A binder for translation initiation factor 5A from Archaea faced a mixed chemical problem at this site. Greasy side chains lay among polar and charged ones on a few strands and their loops, so an antibody had to cover the former without stranding the latter. All structures and outcomes here were computed, and none was confirmed by experiment.

The target sequence, possibly a single domain, was: MSQEQVEAKHFKKGSYIMIDEVPCRVVDNAKSAPGKHGHLKCKIEAIGIIDNKKRMIMKPGPAKIPSPIVDKRVGQVVSISGDTAQLMDMTTYELFETQIPDEFKSAVQEGKEVDYWVIATVKAIMGVR

The starting antibody Fv was: VH: QVQLKESGPGLVQPSQTLSLTCTVSGFSQKIYIDNWVRQATGRGLEWMGGVIVSRITYYNSALKSRLTITRDTSKSQVFLKMHSLQSEDTATYYCARIEIREGVEGAGMDAWGQGTTVTVSS VL: DIQMTQSPASLSASLGETVTIECRASEDIDGQLAWYQQKPGKSPQLLIYNGDILETGVPSRFSGSGSGTQYSLKINSLQSEDVASYFCQHNDPRHPTFGGGTKLELK

The predicted pose of the binder on its target:
């Protein structure tokens, strides 16, 4: 697993965080006064990197949460089958299949280079060059 | 096992255009990159250009202005055309394939033709 | 373009010796390095890819090492069939670049 355990209080806007096993990017981390006998609480708001869905969690400041390591890569589109593209990594020569996001369906074509991310074992197209 | 064989003229005149063919036979991986590499007698290897299965072609910048590499997948052939030949273009010309293997990270030019010698007369 | 500087240009060694050939890249190539052997009158053959992975059929006396900008090919217990020229290569799909080569001869 390409993940680190990070205390809730240390996540900042732009940090990566796993919420319900979904890789997300933090958009806010609001810290609030403790309750009667509690610890500092962090309200973390994040957006799924792949699904763009908003998520929110509340955690004590010292609670550890997985933070995925994001690896940004370049691939070339070798073939397309329906909504799936076969890519070759332009550094490692690794071949794999991934879904073509709706926003890129008209731009992703055989021979095009794409930016993709490796996040928590998921490989996702993030841009077309 | 994939096999590559270069063919073309052995002797050409200066300022003419060189045309070479690489014919590929045998079993090969479905995804591959075909390259042309040349070597003047007693000298090192010079990568000239390559073509990926999807027909995207890359060239050595020093040669790009006079070099065209193309592929005919129906005939399993790769072609090199280079115009404005000079005596320093005298070399052995190789085609070489990078086979992309599923489940293996990394690659190299793992199949080479025997080479064809081209002499540019002076 | 990435430049590959290979040293030495030529090398003489005795049977049974260990030899090392160096290859330096002009920038970090993250292990994207291959080594080729070219015996006299023959085509090059892949020895090592990805910096240190031996191609199938290559004797274990060959080994690769290095990272970043500095890479080495080592031949343990030199054999007569190892007389050849050796080339390193930054194996980038867009622009493979060969080193200048090392000619290995027996003393």
């Amino acid at each position: 697993m390409s993940q680190e355990q990070v205390e809730a209080k240390h996540f900042k806007k732009g940090s990566y965080i796993m919420i319900d096993e979904v890789p997300c990017r933090v958009v806010d981390n609001a810290k609030s006064a403790p309750g009667k006998h509690g610890h500092l609480k962090c309200k973390i708001e994040a957006i799924g990197i792949i699904d763009n869905k908003k998520r929110m969690i509340m955690k004590p400041g010292p609670a550890k949460i997985p933070s995925p390591i994001v690896d940004k890569r370049v691939g070339q589109v070798v073939s397309i089958s329906g909504d799936t593209a076969q890519l070759m990594d332009m550094t490692t020569y690794e071949l794999f299949e991934t879904q073509i996001p709706d926003e890129f369906k008209s731009a992703v074509q055989e021979g095009k280079e794409v930016d993709y991310w490796v996040i928590a074992t998921v490989k996702a197209i993030m841009g077309v060059r | 096992q994939v096999q590559l064989k270069e063919s073309g003229p052995g002797l050409v005149q200066p300022s003419q255009t060189l045309s070479l063919t690489c014919t590929v036979s045998g079993f090969s991986q479905k995804i591959y990159i075909d390259n042309w590499v040349r070597q003047a007698t007693g000298r090192g290897l010079e990568w000239m250009g390559g073509v990926i299965v999807s027909r995207i072609t890359y060239y050595n910048s020093a040669l790009k202005s006079r070099l065209t590499i193309t592929r005919d997948t129906s005939k399993s052939q790769v072609f090199l055309k280079m115009h404005s030949l000079q005596s320093e273009d005298t070399a052995t010309y190789y085609c070489a394939r990078i086979e992309i293997r599923e489940g293996v990270e990394g690659a190299g030019m793992d199949a080479w033709g025997q080479g064809t010698t081209v002499t540019v007369s002076s | 373009d990435i430049q590959m500087t290979q040293s030495p240009a030529s090398l003489s060694a005795s049977l049974g010796e260990t030899v090392t050939i160096e290859c330096r890249a002009s920038e970090d190539i993250d292990g994207q390095l291959a080594w080729y052997q070219q015996k006299p009158g023959k085509s090059p053959q892949l020895l090592i890819y990805n910096g240190d992975i031996l191609e199938t059929g290559v004797p274990s006396r060959f080994s690769g090492s290095g990272s970043g900008t500095q890479y080495s090919l080592k031949i343990n217990s030199l054999q007569s069939e190892d007389v050849a020229s050796y080339f390193c290569q930054h194996n980038d799909p867009r622009h493979p670049t060969f080193g200048g080569g090392t000619k290995l001869e027996l003393k």

HC and LC mark the antibody's heavy and light chains, each numbered sequentially, and unmarked residues belong to the target. Each design was compared with the parent sequence, the best found up to that point.

With HC I52F + HC I56N + LC R94L in place, predicted binding fell. In the parent sequence, HC I52 and HC I56 of CDR-H2 had rested on Q76 and G111, while LC R94 of CDR-L3 lay against M90 and formed a salt bridge with E113. Leucine could not supply that charge, but the model found no reliable pose, and no single swap could be blamed.

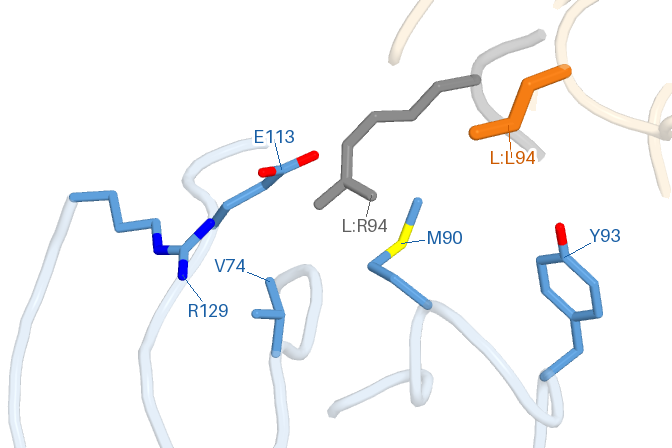
LC R94L near target M90, E113 and R129, with the old side chain gray, the new one orange and the target's residues blue. Dashes in these pictures mark polar contacts in a single prediction; only those that persist from model to model count as bonds in the text.

Per the model, binding after HC G106V + HC A107T + LC R94G moved downward. In CDR-H3, HC G106 had hydrogen-bonded to T92, backbone to backbone, and HC A107 had touched Y93. Branched side chains may have strained this loop, and glycine removed the LC R94 side chain entirely. The placement was too uncertain to separate these effects.

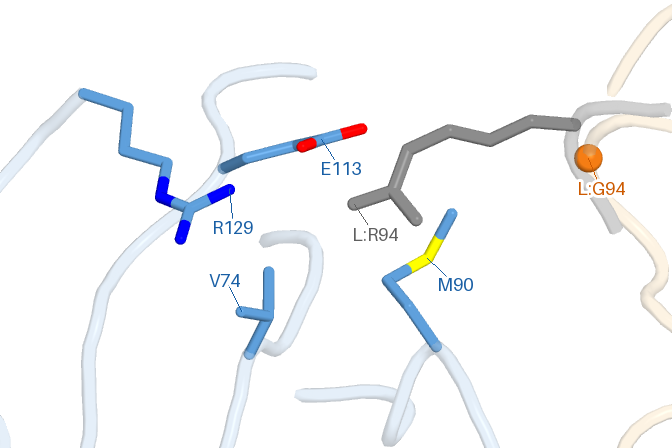
LC R94G, laid onto the parent's pose, near target M90 and E113.

Predicted affinity was compromised by HC Y58H, and the pose became uncertain. This CDR-H2 tyrosine had hydrogen-bonded to Q76 and E113. Histidine can form such bonds too, but probably lacked the reach.

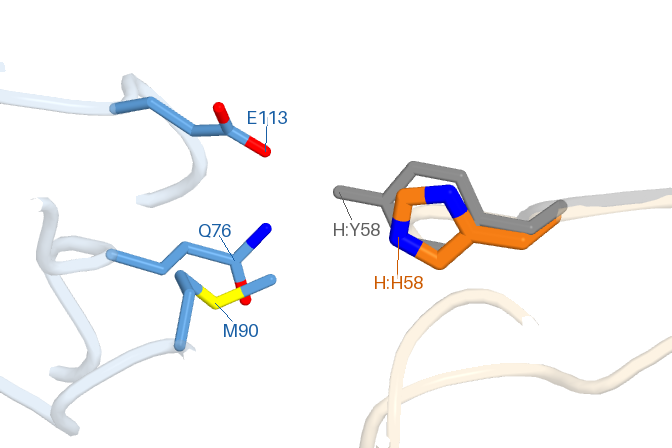
HC Y58H, laid onto the parent's pose, near target Q76, M90 and E113.

With LC Q32L, modelled binding dropped. The CDR-L1 glutamine had lain against T91 and hydrogen-bonded to its backbone. No dependable pose emerged, but the result suggested that leucine's similar bulk could not stand in for an amide.

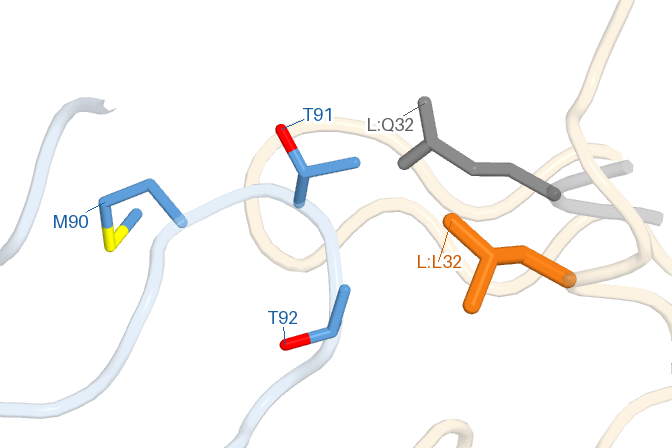
LC Q32L beside target M90, T91 and T92.

After HC I56T + HC I100V + HC E105K, predicted binding moved down, again without a settled pose. HC I56 had covered G111, while in CDR-H3, HC I100 had nestled among M88, Y93 and L95 and HC E105 had touched T92. Shortening the isoleucines may have cost hydrophobic contact, though the charge reversal confounded that reading.

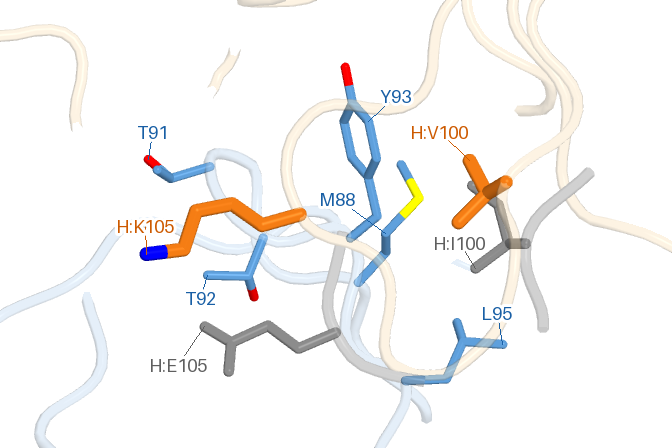
HC I100V and HC E105K near target M88, T92, Y93 and L95.

Computed affinity improved with LC P93A. The CDR-L3 proline had leaned on M90 and Y93. Alanine still touched M90, and its backbone now hydrogen-bonded to Y93 and to the backbone of M90. Proline has no amide hydrogen and restricts the chain, so removing it plausibly freed the loop to pair with the target. LC N91 lost its backbone bond to Y93, while HC I33 reached M88 and LC Q32 reached T92. This design became the parent sequence.

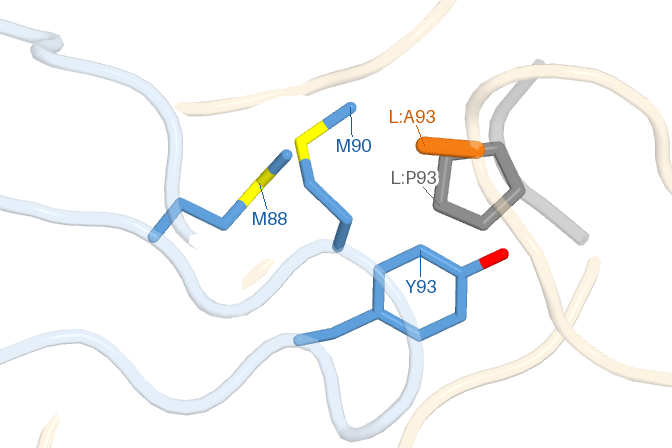
LC P93A beside target M88, M90 and Y93.

With HC Y58I + HC I100Y + HC E105R in place, predicted binding fell steeply. Isoleucine could not make the hydrogen bonds of HC Y58, and tyrosine may have crowded the place of HC I100 among M88, Y93 and L95. Arginine removed the like-charge pairing of HC E105 with E94, but any benefit was hidden in a design the model could not place reliably.

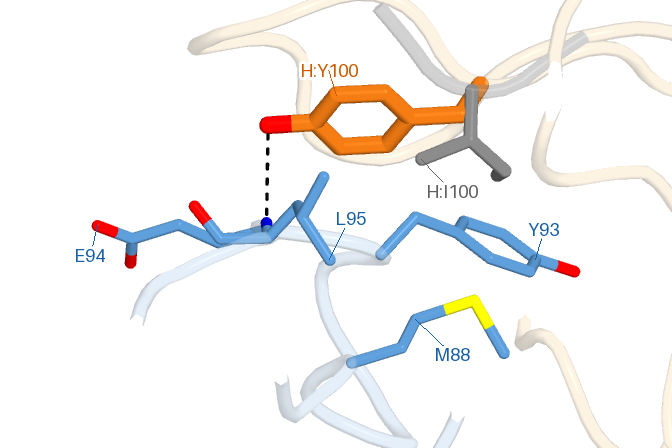
HC I100Y near target M88, Y93, E94 and L95.

Per the model, HC E105P moved binding neither up nor down. Glutamate had touched T92 while sitting near the negative E94, whereas proline was uncharged and only grazed T92. HC I98 gained contact with Y93 as HC A107 lost it, and HC G103 paired with the backbone of L95. Gains and losses apparently cancelled, and the swap was not kept.

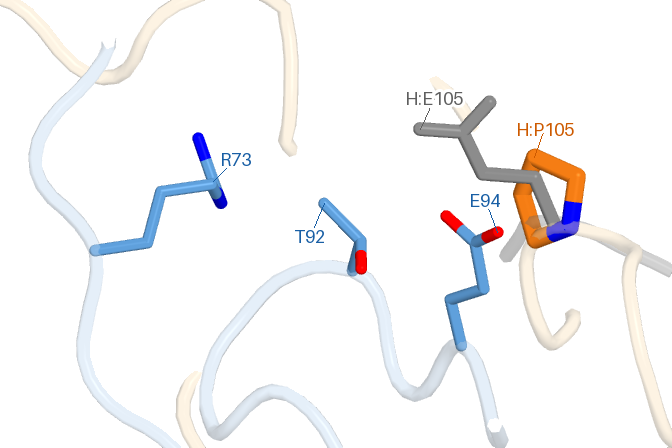
HC E105P near target R73, T92 and E94.

Predicted affinity was severely compromised by LC R94W, which left no credible pose. Arginine had offered a flexible stem to M90 and a positive tip to E113, despite the nearby R129. A rigid, neutral ring presumably suited that spot poorly, consistent with the earlier losses involving leucine and glycine.

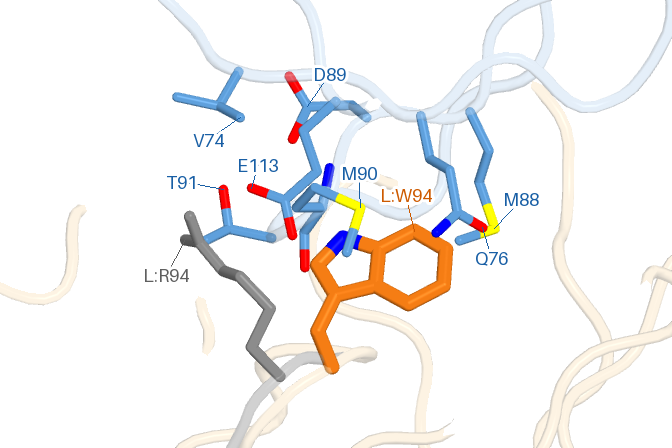
LC R94W, laid onto the parent's pose, near target V74, M90 and E113.

With LC D92A, computed binding declined and the pose was unresolved. This CDR-L3 aspartate had bonded to Y93 through its backbone, which alanine retained, so the contacts did not explain the loss.

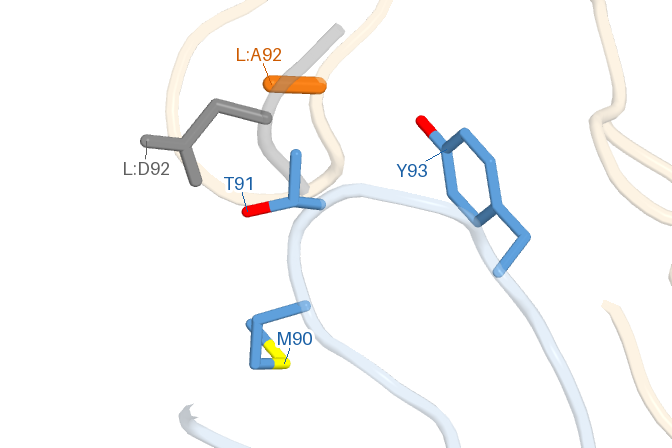
LC D92A near target M90, T91 and Y93.

After HC E102I, modelled binding moved upward. The CDR-H3 glutamate had only brushed Q86 and L95, but isoleucine settled against L95, probably because hydrocarbon suits a leucine neighbour better than a carboxylate does. Elsewhere, HC I56 reached Q76, HC E105 touched E94, and HC I98 took over from HC A107 against Y93. The swap joined the parent sequence.

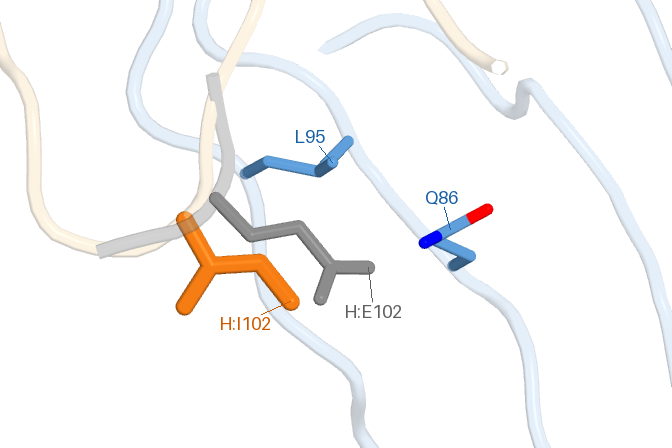
HC E102I beside target Q86 and L95.

Predicted affinity suffered with HC I31V + HC Y58H + HC A107Q. In CDR-H1, HC V31 kept isoleucine's contacts with V78 and L95, and HC Q107 was as marginal as alanine had been. HC H58 still touched M90 but lacked the bonds to Q76 and E113. Since HC Y58H had also scored worse alone, it was the likeliest cause.

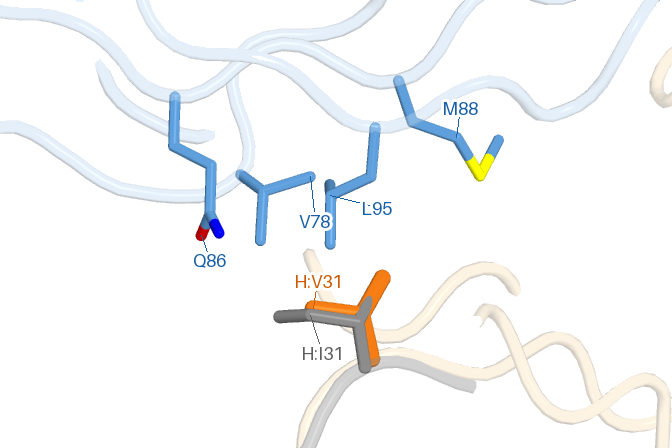
HC I31V near target V78, Q86, M88 and L95.

With LC Q32A in place, predicted binding fell. Glutamine had by now been resting on T91 and T92, whereas alanine scarcely reached T91. New contacts with Y93 from HC A107 and LC A93 came with the loss of HC I56 against Q76 and HC E105 against E94. Together with the leucine result, this suggested a need for both length and polarity.

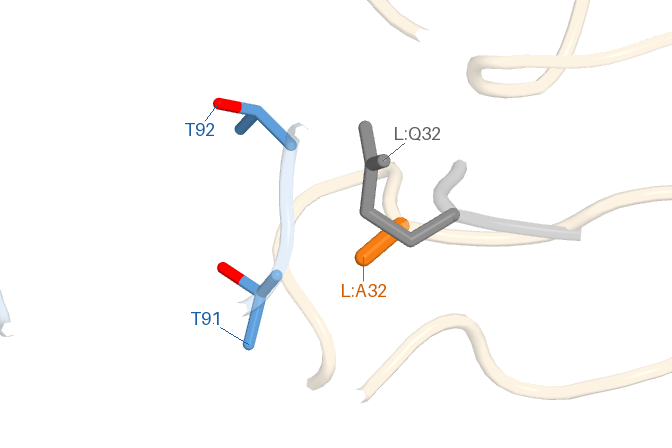
LC Q32A beside target T91 and T92.

Per the model, binding after HC I31V + HC S54T + HC I98V moved upward. The valines preserved the isoleucines' contacts, HC V31 with V78 and L95 and HC V98 with Y93. In CDR-H2, HC T54 kept serine's hydrogen bond to Q76 and also fitted against Q76, V78 and G111. Its extra methyl group was an appealing explanation, though no design isolated it. LC A93 regained a backbone bond to Y93, while HC Y58 lost its bond to Q76 and LC Q32 left T91. All three swaps were carried forward.

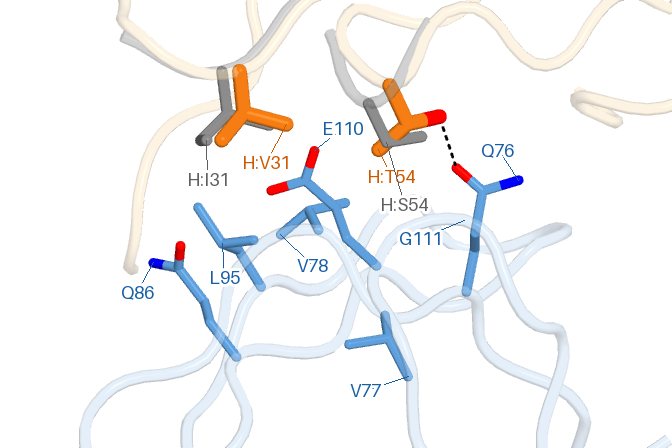
HC S54T and HC I31V near target Q76, V78, L95 and G111.

Computed affinity was essentially unaltered by LC I53T. Neither residue at this CDR-L2 position made lasting contact with the target, and the parent sequence stood.

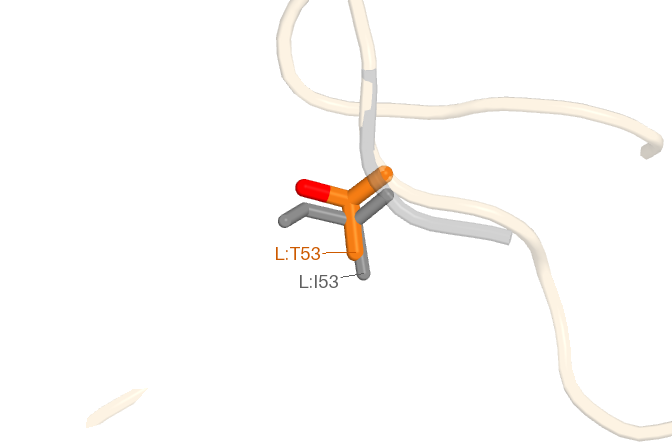
LC I53T, with no target residue close enough to be drawn.

With HC Y58F + HC E105P + LC N91P, predicted binding fell. Phenylalanine stayed on M90 but, lacking a hydroxyl, lost the bond to E113. HC P105 only skimmed T92 and E94, and LC P91 touched Y93 as asparagine had. HC E105P had been neutral in an earlier parent, so suspicion fell on the missing hydroxyl, although proline may also have distorted CDR-L3.

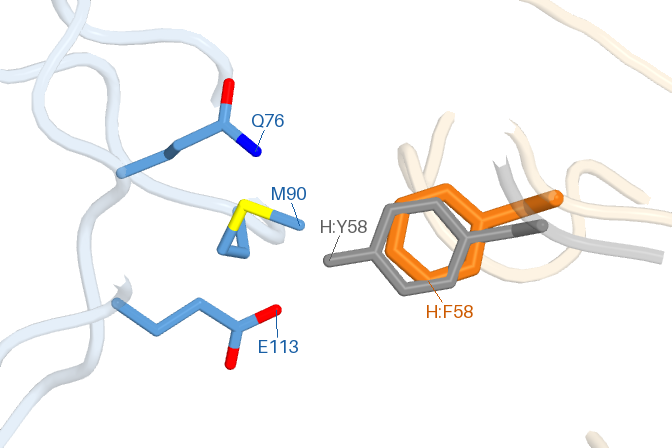
HC Y58F near target Q76, M90 and E113.

The best design therefore carried HC I31V + HC S54T + HC I98V + HC E102I + LC P93A. Its predicted binding was far better than the start's, with moderate confidence in the modelled interface.

Its sequence was: VH: QVQLKESGPGLVQPSQTLSLTCTVSGFSQKVYIDNWVRQATGRGLEWMGGVIVTRITYYNSALKSRLTITRDTSKSQVFLKMHSLQSEDTATYYCARVEIRIGVEGAGMDAWGQGTTVTVSS VL: DIQMTQSPASLSASLGETVTIECRASEDIDGQLAWYQQKPGKSPQLLIYNGDILETGVPSRFSGSGSGTQYSLKINSLQSEDVASYFCQHNDARHPTFGGGTKLELK

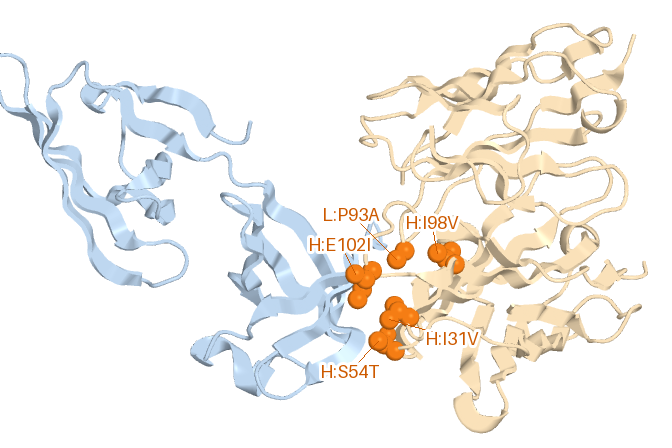
The final complex, with the target pale blue, the binder pale orange and the side chains that differ from the start as orange spheres.

The predictions favored aliphatic side chains over the hydrophobic patch of V78, M88, Y93 and L95, supplied by HC V31, HC I33, HC V98, HC I100 and HC I102. Around Q76, they favored HC I52 and HC I56 flanking a small hydroxyl-bearing residue, HC T54. Along the M90 to T92 loop, they favored backbone pairing through LC A93 and HC G106, with a long polar glutamine at LC 32.

Near M90 and E113, the model preferred tyrosine at HC 58 and arginine at LC 94, although the arginine's salt bridge was absent from the final structure. Replacing either residue or LC D92, keeping proline at LC 93, or leaving a carboxylate at HC 102 beside L95 went with weaker predicted binding.